Scientist: The target is adenosylmethionine decarboxylase from Gammaproteobacteria: MMSKQKPSGVSSTDDYFLIKDGVEYSGAHLLIDLWGASRLDDRPYIEEVLKHCVTACHATLLHIHLHQFSESGGISGVAVLAESHISVHTWPERNYAAFDVFMCGAATPSNAPAVLNKAFRPSELKVKEVLRGYKEDG

The starting antibody Fv is: VH: QVQLVQSGAEVKKPGASVKVSCKASGYTFTGYNIEWVRQAPRQGLEWMGEIFHGSGNARLNQKFKDRVTMTRDTSTSTVYMELSSLRSEDTAVYYCARFDLETDLDYWGQGTLVTVSS VL: DIVMTQTPLSLSVTPGQPASISCRSSQSLDFSERYTFLYWYLHKPGQPPQLLIYEASNRASGVPDRFSGSGSGTDFTLKISRVEAEDVGVYYCMQGLKYPPTFGGGTKVEIK

The two are predicted to dock like this:
């Protein structure tokens, strides 16, 4: 059964599950790779970028925590949202960053990659979308 | 209000270096980088690189590899671009500009003419 | 690098008449079908360059509504509905999608 052939939408329950092609799922999870990126060791900047992502995605920010490693200057952290989260891990020494954006409900996680591209000007930005809470038959 | 004020015009001989300053005022310097763009005769605008005012980290156009250094002094809200081993082709007006997440290069300095002649 | 091509190279306009400037990029400036990283600048004689239009169609603060930007993908247009003497200068498009940012060759606008 091809799950993507059915209409999609927001579930009528208060659990924020969504419907896409007739199949329920909990949210979209974007795995985002930034290659050749800059400012990956700038903790105050990364915090501001995460806040811009939350606004662009029409989400609600609850808390941000960023840890900066003393050796590399890299950042590992998370923005906790009512709609789930955005996480980040940077490797300034490789000019590489990994973000993941997981959102449920009426939030629009697909708006996050544009904010990240503008903020970090990578030479390449790759996005992979994974639906969570989705079960294939079998 | 946002202002970027650059140092004055310079005349240099080939092989010398030039250091251009850009003093920022009228905004909170956190979260903004300063970028450098030049305009040579017969060659429109060319991006040279950027420096993050807060952290001091820089990212440079590979064309200028090893000839450009960008620094800043947070106590004076001033960034510097130094171009070494000058050639006649480096004669240009050099601009600093502020990068904003929404609007990109929104405020520019007045420009600094650097003339390289024997 | 993304190559930005502007036409025309120069434009001579009677005051009060419209003007149109074209910018073409060597690859799409659209991102996620929602954002277009194309910017327009005006460099007036004796002044710093100033931002006119960001993200293809949004006027920057303080820019008169006679300026409008449009386009997507690889083809973009800046229009001035009624050219005034203060609009004289060189207009540049810029892409902010990919490192390094790159500019068009410029369009000089003059009053007849």
């Amino acid at each position: 059964m091809m799950s993507k052939q059915k209409p999609s939408g927001v579930s009528s329950t208060d659990d924020y599950f969504l419907i896409k092609d007739g199949v329920e799922y909990s949210g979209a999870h974007l795995l985002i790779d930034l290659w050749g990126a800059s400012r990956l060791d700038d903790r105050p900047y990364i915090e501001e970028v995460l806040k811009h992502c939350v606004t662009a995605c029409h989400a609600t920010l609850l808390h941000i925590h960023l840890h900066q490693f003393s050796e590399s200057g890299g950042i590992s952290g998370v923005a906790v949202l009512a709609e789930s989260h955005i996480s980040v891990h940077t490797w300034p020494e490789r000019n590489y960053a990994a973000f993941d954006v997981f959102m449920c409900g009426a939030a629009t996680p697909s708006n996050a990659p544009a904010v990240l591209n503008k903020a970090f000007r990578p030479s390449e930005l790759k996005v992979k979308e994974v639906l969570r809470g989705y079960k294939e038959d079998g | 209000q946002v202002q970027l004020v650059q140092s004055g015009a310079e005349v240099k001989k080939p092989g010398a270096s030039v250091k251009v300053s850009c003093k920022a005022s009228g905004y909170t310097f956190t979260g903004y980088n300063i970028e450098w763009v030049r305009q040579a005769p017969r060659q429109g605008l060319e991006w040279m690189g950027e420096i993050f005012h807060g952290s001091g980290n820089a990212r440079l156009n590979q064309k200028f590899k090893d000839r450009v250094t960008m620094t800043r002094d947070t106590s004076t809200s001033t960034v510097y671009m130094e171009l070494s081993s000058l050639r006649s082709e480096d004669t240009a007006v050099y601009y600093c500009a502020r990068f904003d997440l929404e609007t990109d290069l929104d405020y520019w300095g007045q420009g600094t003419l650097v003339t390289v002649s024997s | 690098d993304i190559v930005m091509t502007q036409t025309p190279l120069s434009l001579s306009v009677t005051p009060g008449q419209p003007a149109s400037i074209s910018c073409r990029s060597s690859q799409s400036l659209d991102f996620s079908e929602r954002y277009t990283f194309l910017y327009w600048y005006l460099h007036k004689p004796g002044q710093p360059p100033q931002l006119l239009i960001y993200e293809a169609s949004n006027r920057a603060s303080g820019v008169p509504d006679r300026f409008s930007g449009s386009g997507s993908g690889t083809d973009f247009t800046l229009k001035i509905s009624r050219v005034e003497a203060e609009d004289v200068g060189v207009y540049y498009c810029m892409q902010g999608l990919k490192y390094p940012p790159t500019f068009g060759g410029g369009t000089k606008v003059e009053i007849k």

Colleague: All structures and binding effects here come from computation rather than measurement.

Scientist: Numbering each chain sequentially, does light-chain phenylalanine 31 to methionine improve or worsen binding?

Colleague: It improves predicted binding and becomes the baseline. In CDR-L1, phenylalanine rests against target Pro113, Ala114, Asn117 and Leu125. Methionine keeps all but Leu125, while heavy-chain Phe99 loses contact with target Lys118. A flexible nonpolar chain may fit this largely helical patch better.

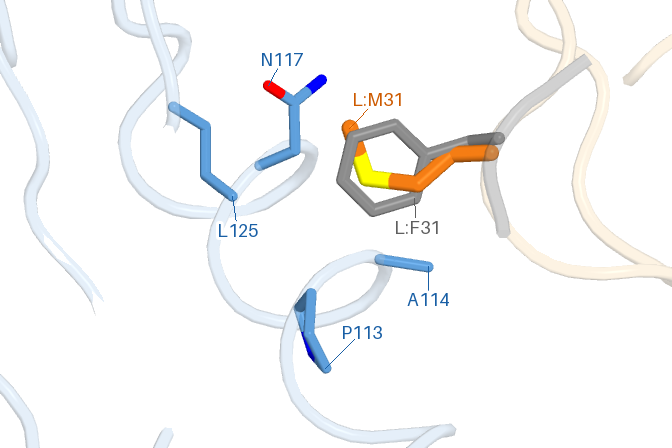
Light-chain phenylalanine 31 (gray) to methionine (orange), with target Pro113, Ala114, Asn117 and Leu125 (blue). Each close-up shows one of several predicted models, with close polar atoms joined by dashes; the description keeps to bonds found in a majority of the models.

Scientist: Should I worry that heavy-chain serine 55 to alanine might wreck binding?

Colleague: No, predicted binding holds about steady, so the baseline stays. Either CDR-H2 side chain only grazes target Asp41, suggesting the hydroxyl contributes little. Heavy-chain His53 gains contact with target Tyr45, without evident benefit.

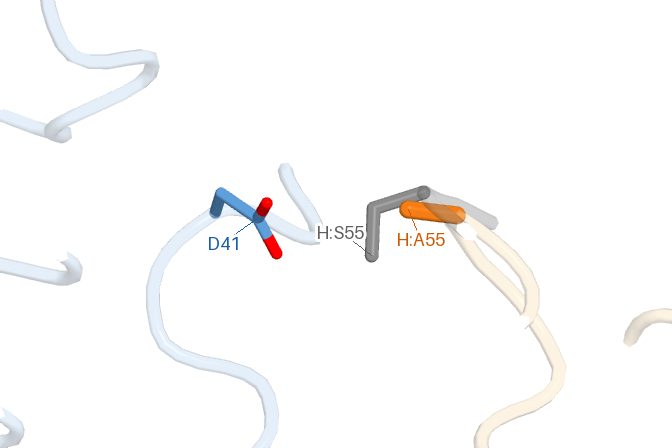
Heavy-chain serine 55 to alanine, with target Asp41.

Scientist: Is heavy-chain phenylalanine 52 to leucine enhancing, neutral or detrimental?

Colleague: Neutral in the prediction, so phenylalanine stays. Its ring, in CDR-H2, lies against target loop residues Ser38 and Arg39. Leucine meets Arg39 and Asp42 instead, apparently an even trade on this baseline.

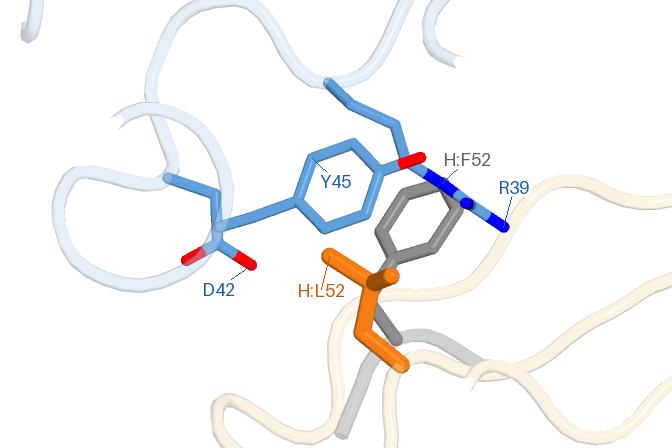
Heavy-chain phenylalanine 52 to leucine, the old binder overlaid on the new pose, with target Arg39, Asp42 and Tyr45.

Scientist: Would the heavy-chain arginine 59 to glycine mutant bind less well than the baseline?

Colleague: Yes, far less well, by prediction. This CDR-H2 arginine contacts target Ser38 and hydrogen-bonds to the backbone of target Gly36, Phe120 and Arg121. Glycine has no side chain to reach them, which may explain the drop, though the mutant cannot be placed reliably on the target.

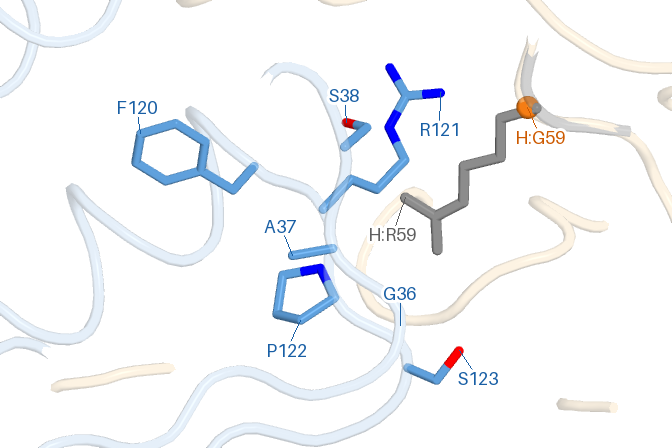
Heavy-chain arginine 59 to glycine, overlaid on the earlier pose, with target residues including Gly36, Ser38, Phe120 and Arg121.

Scientist: Can you tell me whether light-chain tyrosine 99 to isoleucine improves or worsens binding?

Colleague: It improves modelled binding and joins the baseline. The CDR-L3 tyrosine merely brushes target Arg121 and Pro122, whereas isoleucine settles against Arg121, perhaps suiting its hydrocarbon stem. Meanwhile, the heavy-chain Leu101 backbone gains a hydrogen bond to target Lys118, and heavy-chain Asp104 loses its salt bridge to target Arg121.

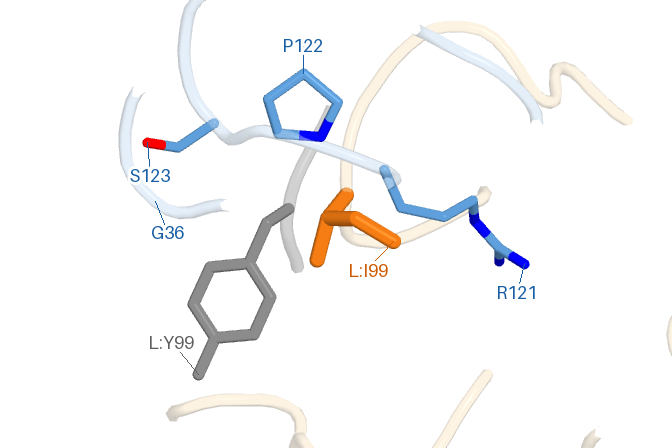
Light-chain tyrosine 99 to isoleucine, with target Gly36, Arg121, Pro122 and Ser123.

Scientist: I'm worried light-chain glutamate 55 to aspartate might wreck binding. Should I be?

Colleague: No, it is predicted to leave binding alone, and glutamate stays. Both acids bridge from CDR-L2 to target Lys118, so the shorter reach seems sufficient. Light-chain Tyr35 gains contact with target Ala56, while heavy-chain Leu101 loses that backbone hydrogen bond.

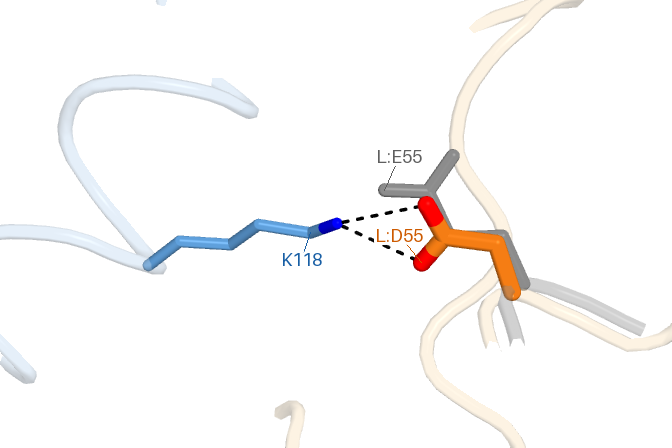
Light-chain glutamate 55 to aspartate, with target Lys118.

Scientist: Classify heavy-chain asparagine 33 to aspartate: enhancing, neutral or detrimental?

Colleague: Enhancing for computed affinity, and it carries forward. A hydrogen bond from CDR-H1 to target Arg39 becomes a salt bridge, plausibly helping by adding complementary charge without bulk. Among other shifts, target Lys118 pairs with heavy-chain Asp104 instead of light-chain Glu55, and light-chain Met31 reaches target Leu125.

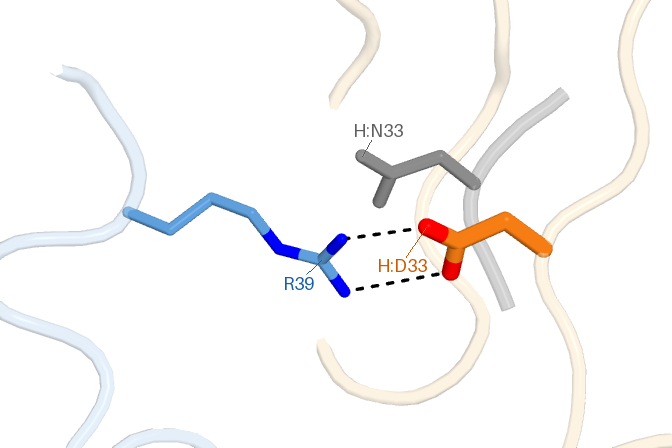
Heavy-chain asparagine 33 to aspartate, with target Arg39.

Scientist: Would the light-chain methionine 31 to histidine mutant bind less well?

Colleague: Yes, predicted binding is far weaker. Histidine keeps methionine's contacts with target Pro113, Asn117 and Leu125 and adds Ala114, so the contacts alone don't explain it. Its polar ring may suit this mostly nonpolar patch less than either methionine or phenylalanine does.

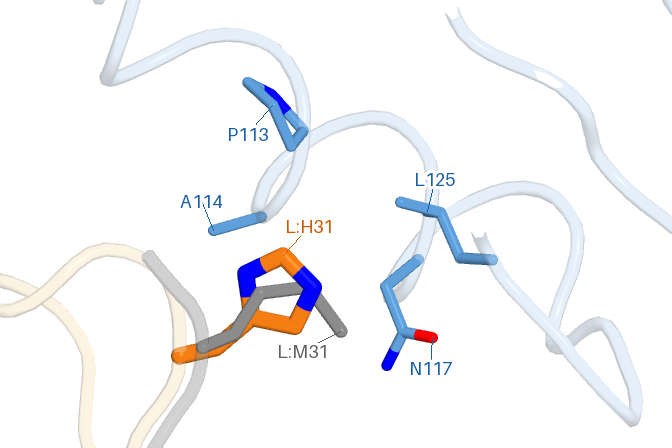
Light-chain methionine 31 to histidine, with target Pro113, Ala114, Asn117 and Leu125.

Scientist: On the current baseline, does heavy-chain phenylalanine 52 to leucine improve or worsen binding?

Colleague: It greatly worsens predicted binding. Phenylalanine leans on target Arg39, but leucine now meets Ser38 instead, and heavy-chain Phe99 and Asp104 lose their packing against target Lys118. Leucine keeps Arg39 in the earlier, neutral mutant, so that contact may be what matters.

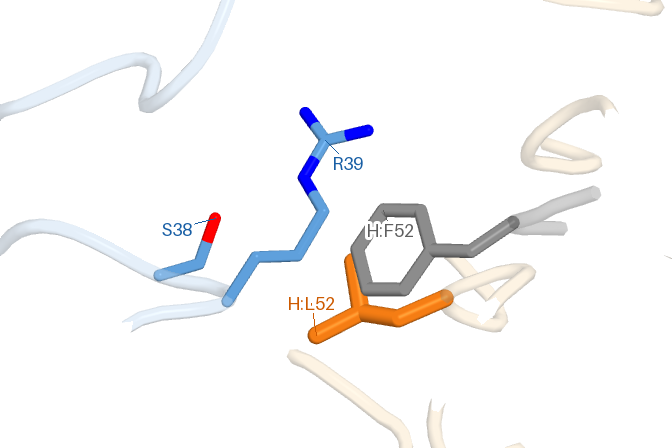
Heavy-chain phenylalanine 52 to leucine, with target Ser38 and Arg39.

Scientist: Should I be concerned about heavy-chain serine 55 to threonine?

Colleague: No, expected binding is about the same, and serine stays. Both only skim target Asp42. Together with the alanine mutant, this suggests a peripheral position that tolerates small side chains.

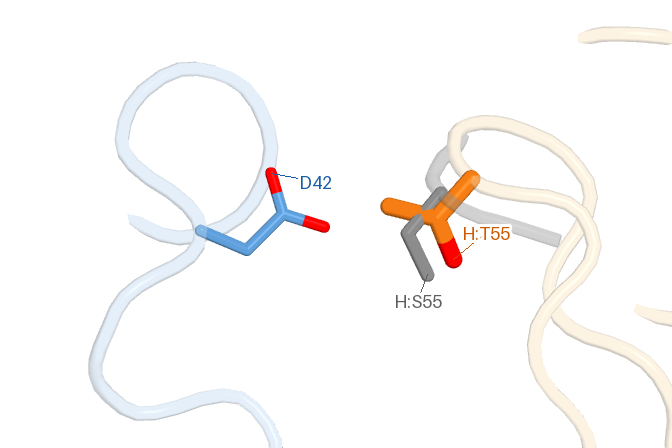
Heavy-chain serine 55 to threonine, with target Asp42.

Scientist: How would you classify heavy-chain aspartate 33 to glutamate?

Colleague: Strongly detrimental to predicted affinity. The salt bridge to target Arg39 survives, with added packing, but heavy-chain Phe99 and Asp104 lose their contacts with target Lys118, including a salt bridge. Accommodating the longer acid may shift the rest of the interface.

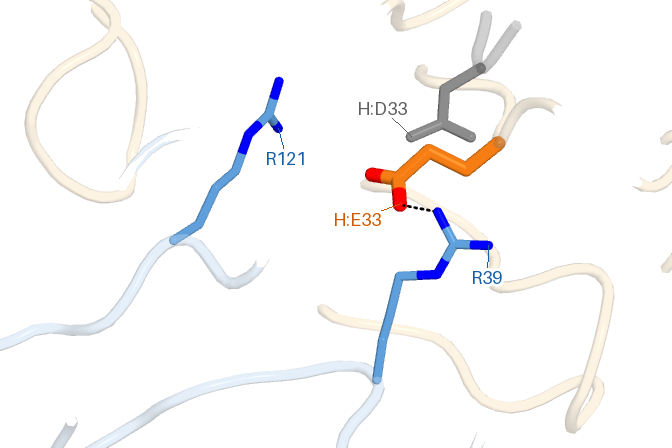
Heavy-chain aspartate 33 to glutamate, with target Arg39 and Arg121.

Scientist: Would the heavy-chain aspartate 104 to glycine mutant bind less well than the baseline?

Colleague: Yes, it is expected to bind far less well. This CDR-H3 aspartate sits against target Lys118 and forms a salt bridge with it, whereas glycine makes no lasting contact. Light-chain Tyr39 also loses its hydrogen bond to that lysine, probably leaving the positive charge poorly satisfied.

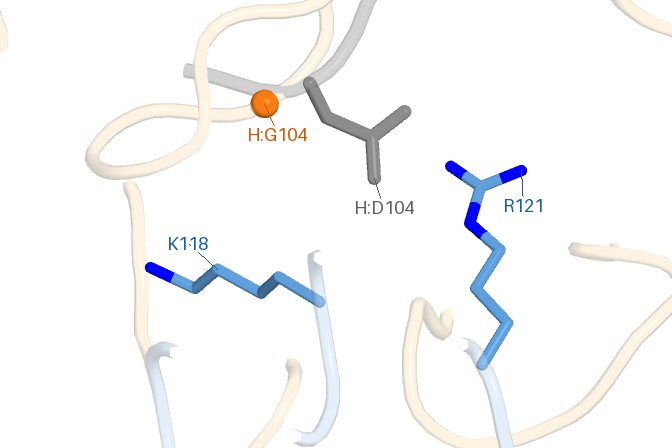
Heavy-chain aspartate 104 to glycine, with target Lys118 and Arg121.

Scientist: Does heavy-chain glutamate 35 to aspartate improve or worsen binding?

Colleague: Neither; the prediction looks neutral, so glutamate stays. The shorter CDR-H1 acid loses the salt bridge to target Arg121 and finds no stable replacement, while heavy-chain Arg59 approaches the similarly charged target Arg39. These contacts don't explain why it is tolerated.

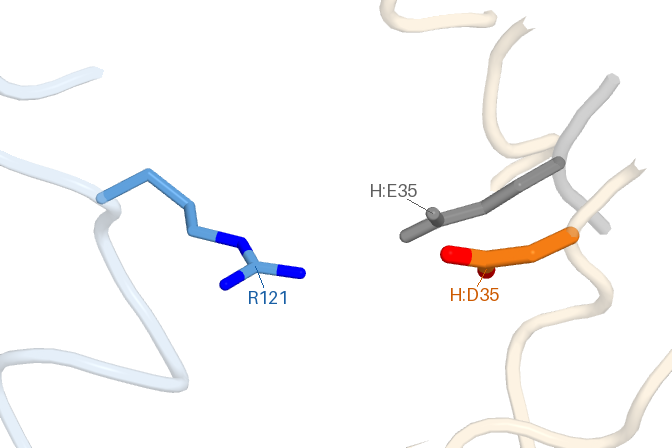
Heavy-chain glutamate 35 to aspartate, with target Arg121.

Scientist: Should I worry about light-chain phenylalanine 37 to aspartate?

Colleague: No, modelled binding hardly changes, and the baseline stands. The CDR-L1 ring rests on target Ala114 and Lys118, whereas aspartate forms a salt bridge with Lys118. Charge pairing may offset the lost packing.

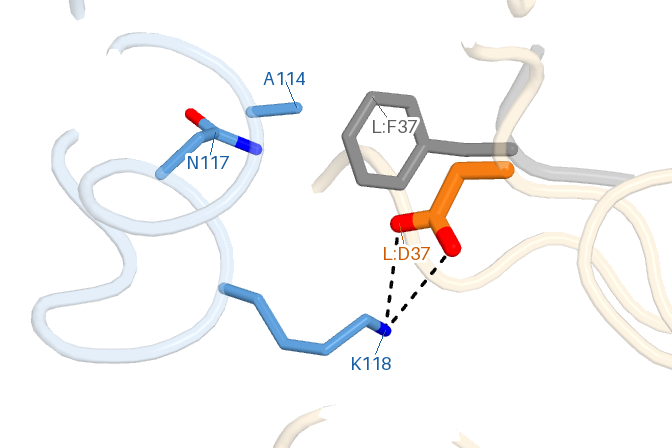
Light-chain phenylalanine 37 to aspartate, with target Ala114, Asn117 and Lys118.

Scientist: Which design ranks best overall?

Colleague: The one combining light-chain Met31 and Ile99 with heavy-chain Asp33, predicted to bind far better than the start, with a confidently modelled interface: VH: QVQLVQSGAEVKKPGASVKVSCKASGYTFTGYDIEWVRQAPRQGLEWMGEIFHGSGNARLNQKFKDRVTMTRDTSTSTVYMELSSLRSEDTAVYYCARFDLETDLDYWGQGTLVTVSS VL: DIVMTQTPLSLSVTPGQPASISCRSSQSLDMSERYTFLYWYLHKPGQPPQLLIYEASNRASGVPDRFSGSGSGTDFTLKISRVEAEDVGVYYCMQGLKIPPTFGGGTKVEIK

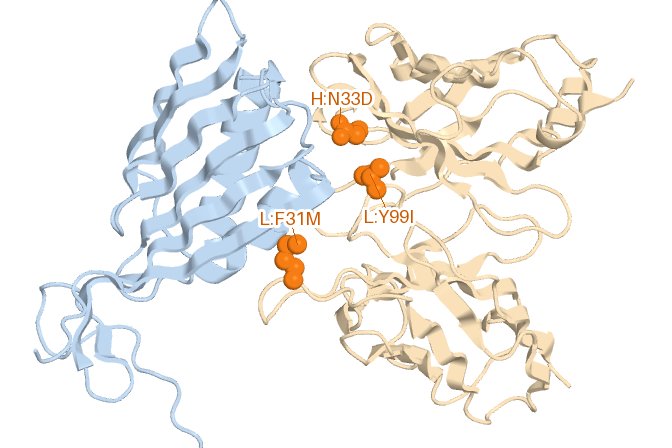
The final complex, with the target pale blue, the binder pale orange and side chains that differ from the start as orange spheres.

Scientist: What does this target want from a binder?

Colleague: The predictions favor surrounding its positive side chains with both acids and nonpolar packing. Target Arg39 takes the short acid of heavy-chain Asp33 and the ring of heavy-chain Phe52. Target Lys118 pairs with heavy-chain Asp104, flanked by heavy-chain Phe99 and Leu101. Target Arg121 meets heavy-chain Glu35 and Glu50, plus the branched light-chain Ile99. Also favored are a long hydrogen-bond donor, arginine, at heavy-chain 59 and flexible, nonpolar methionine at light-chain 31.

The predictions disfavor glycine at heavy-chain 59 or 104, the longer acid at heavy-chain 33 and histidine at light-chain 31. Leucine at heavy-chain 52 is neutral on one baseline and very costly on the final one, so a tolerated mutation needs rechecking when other positions change.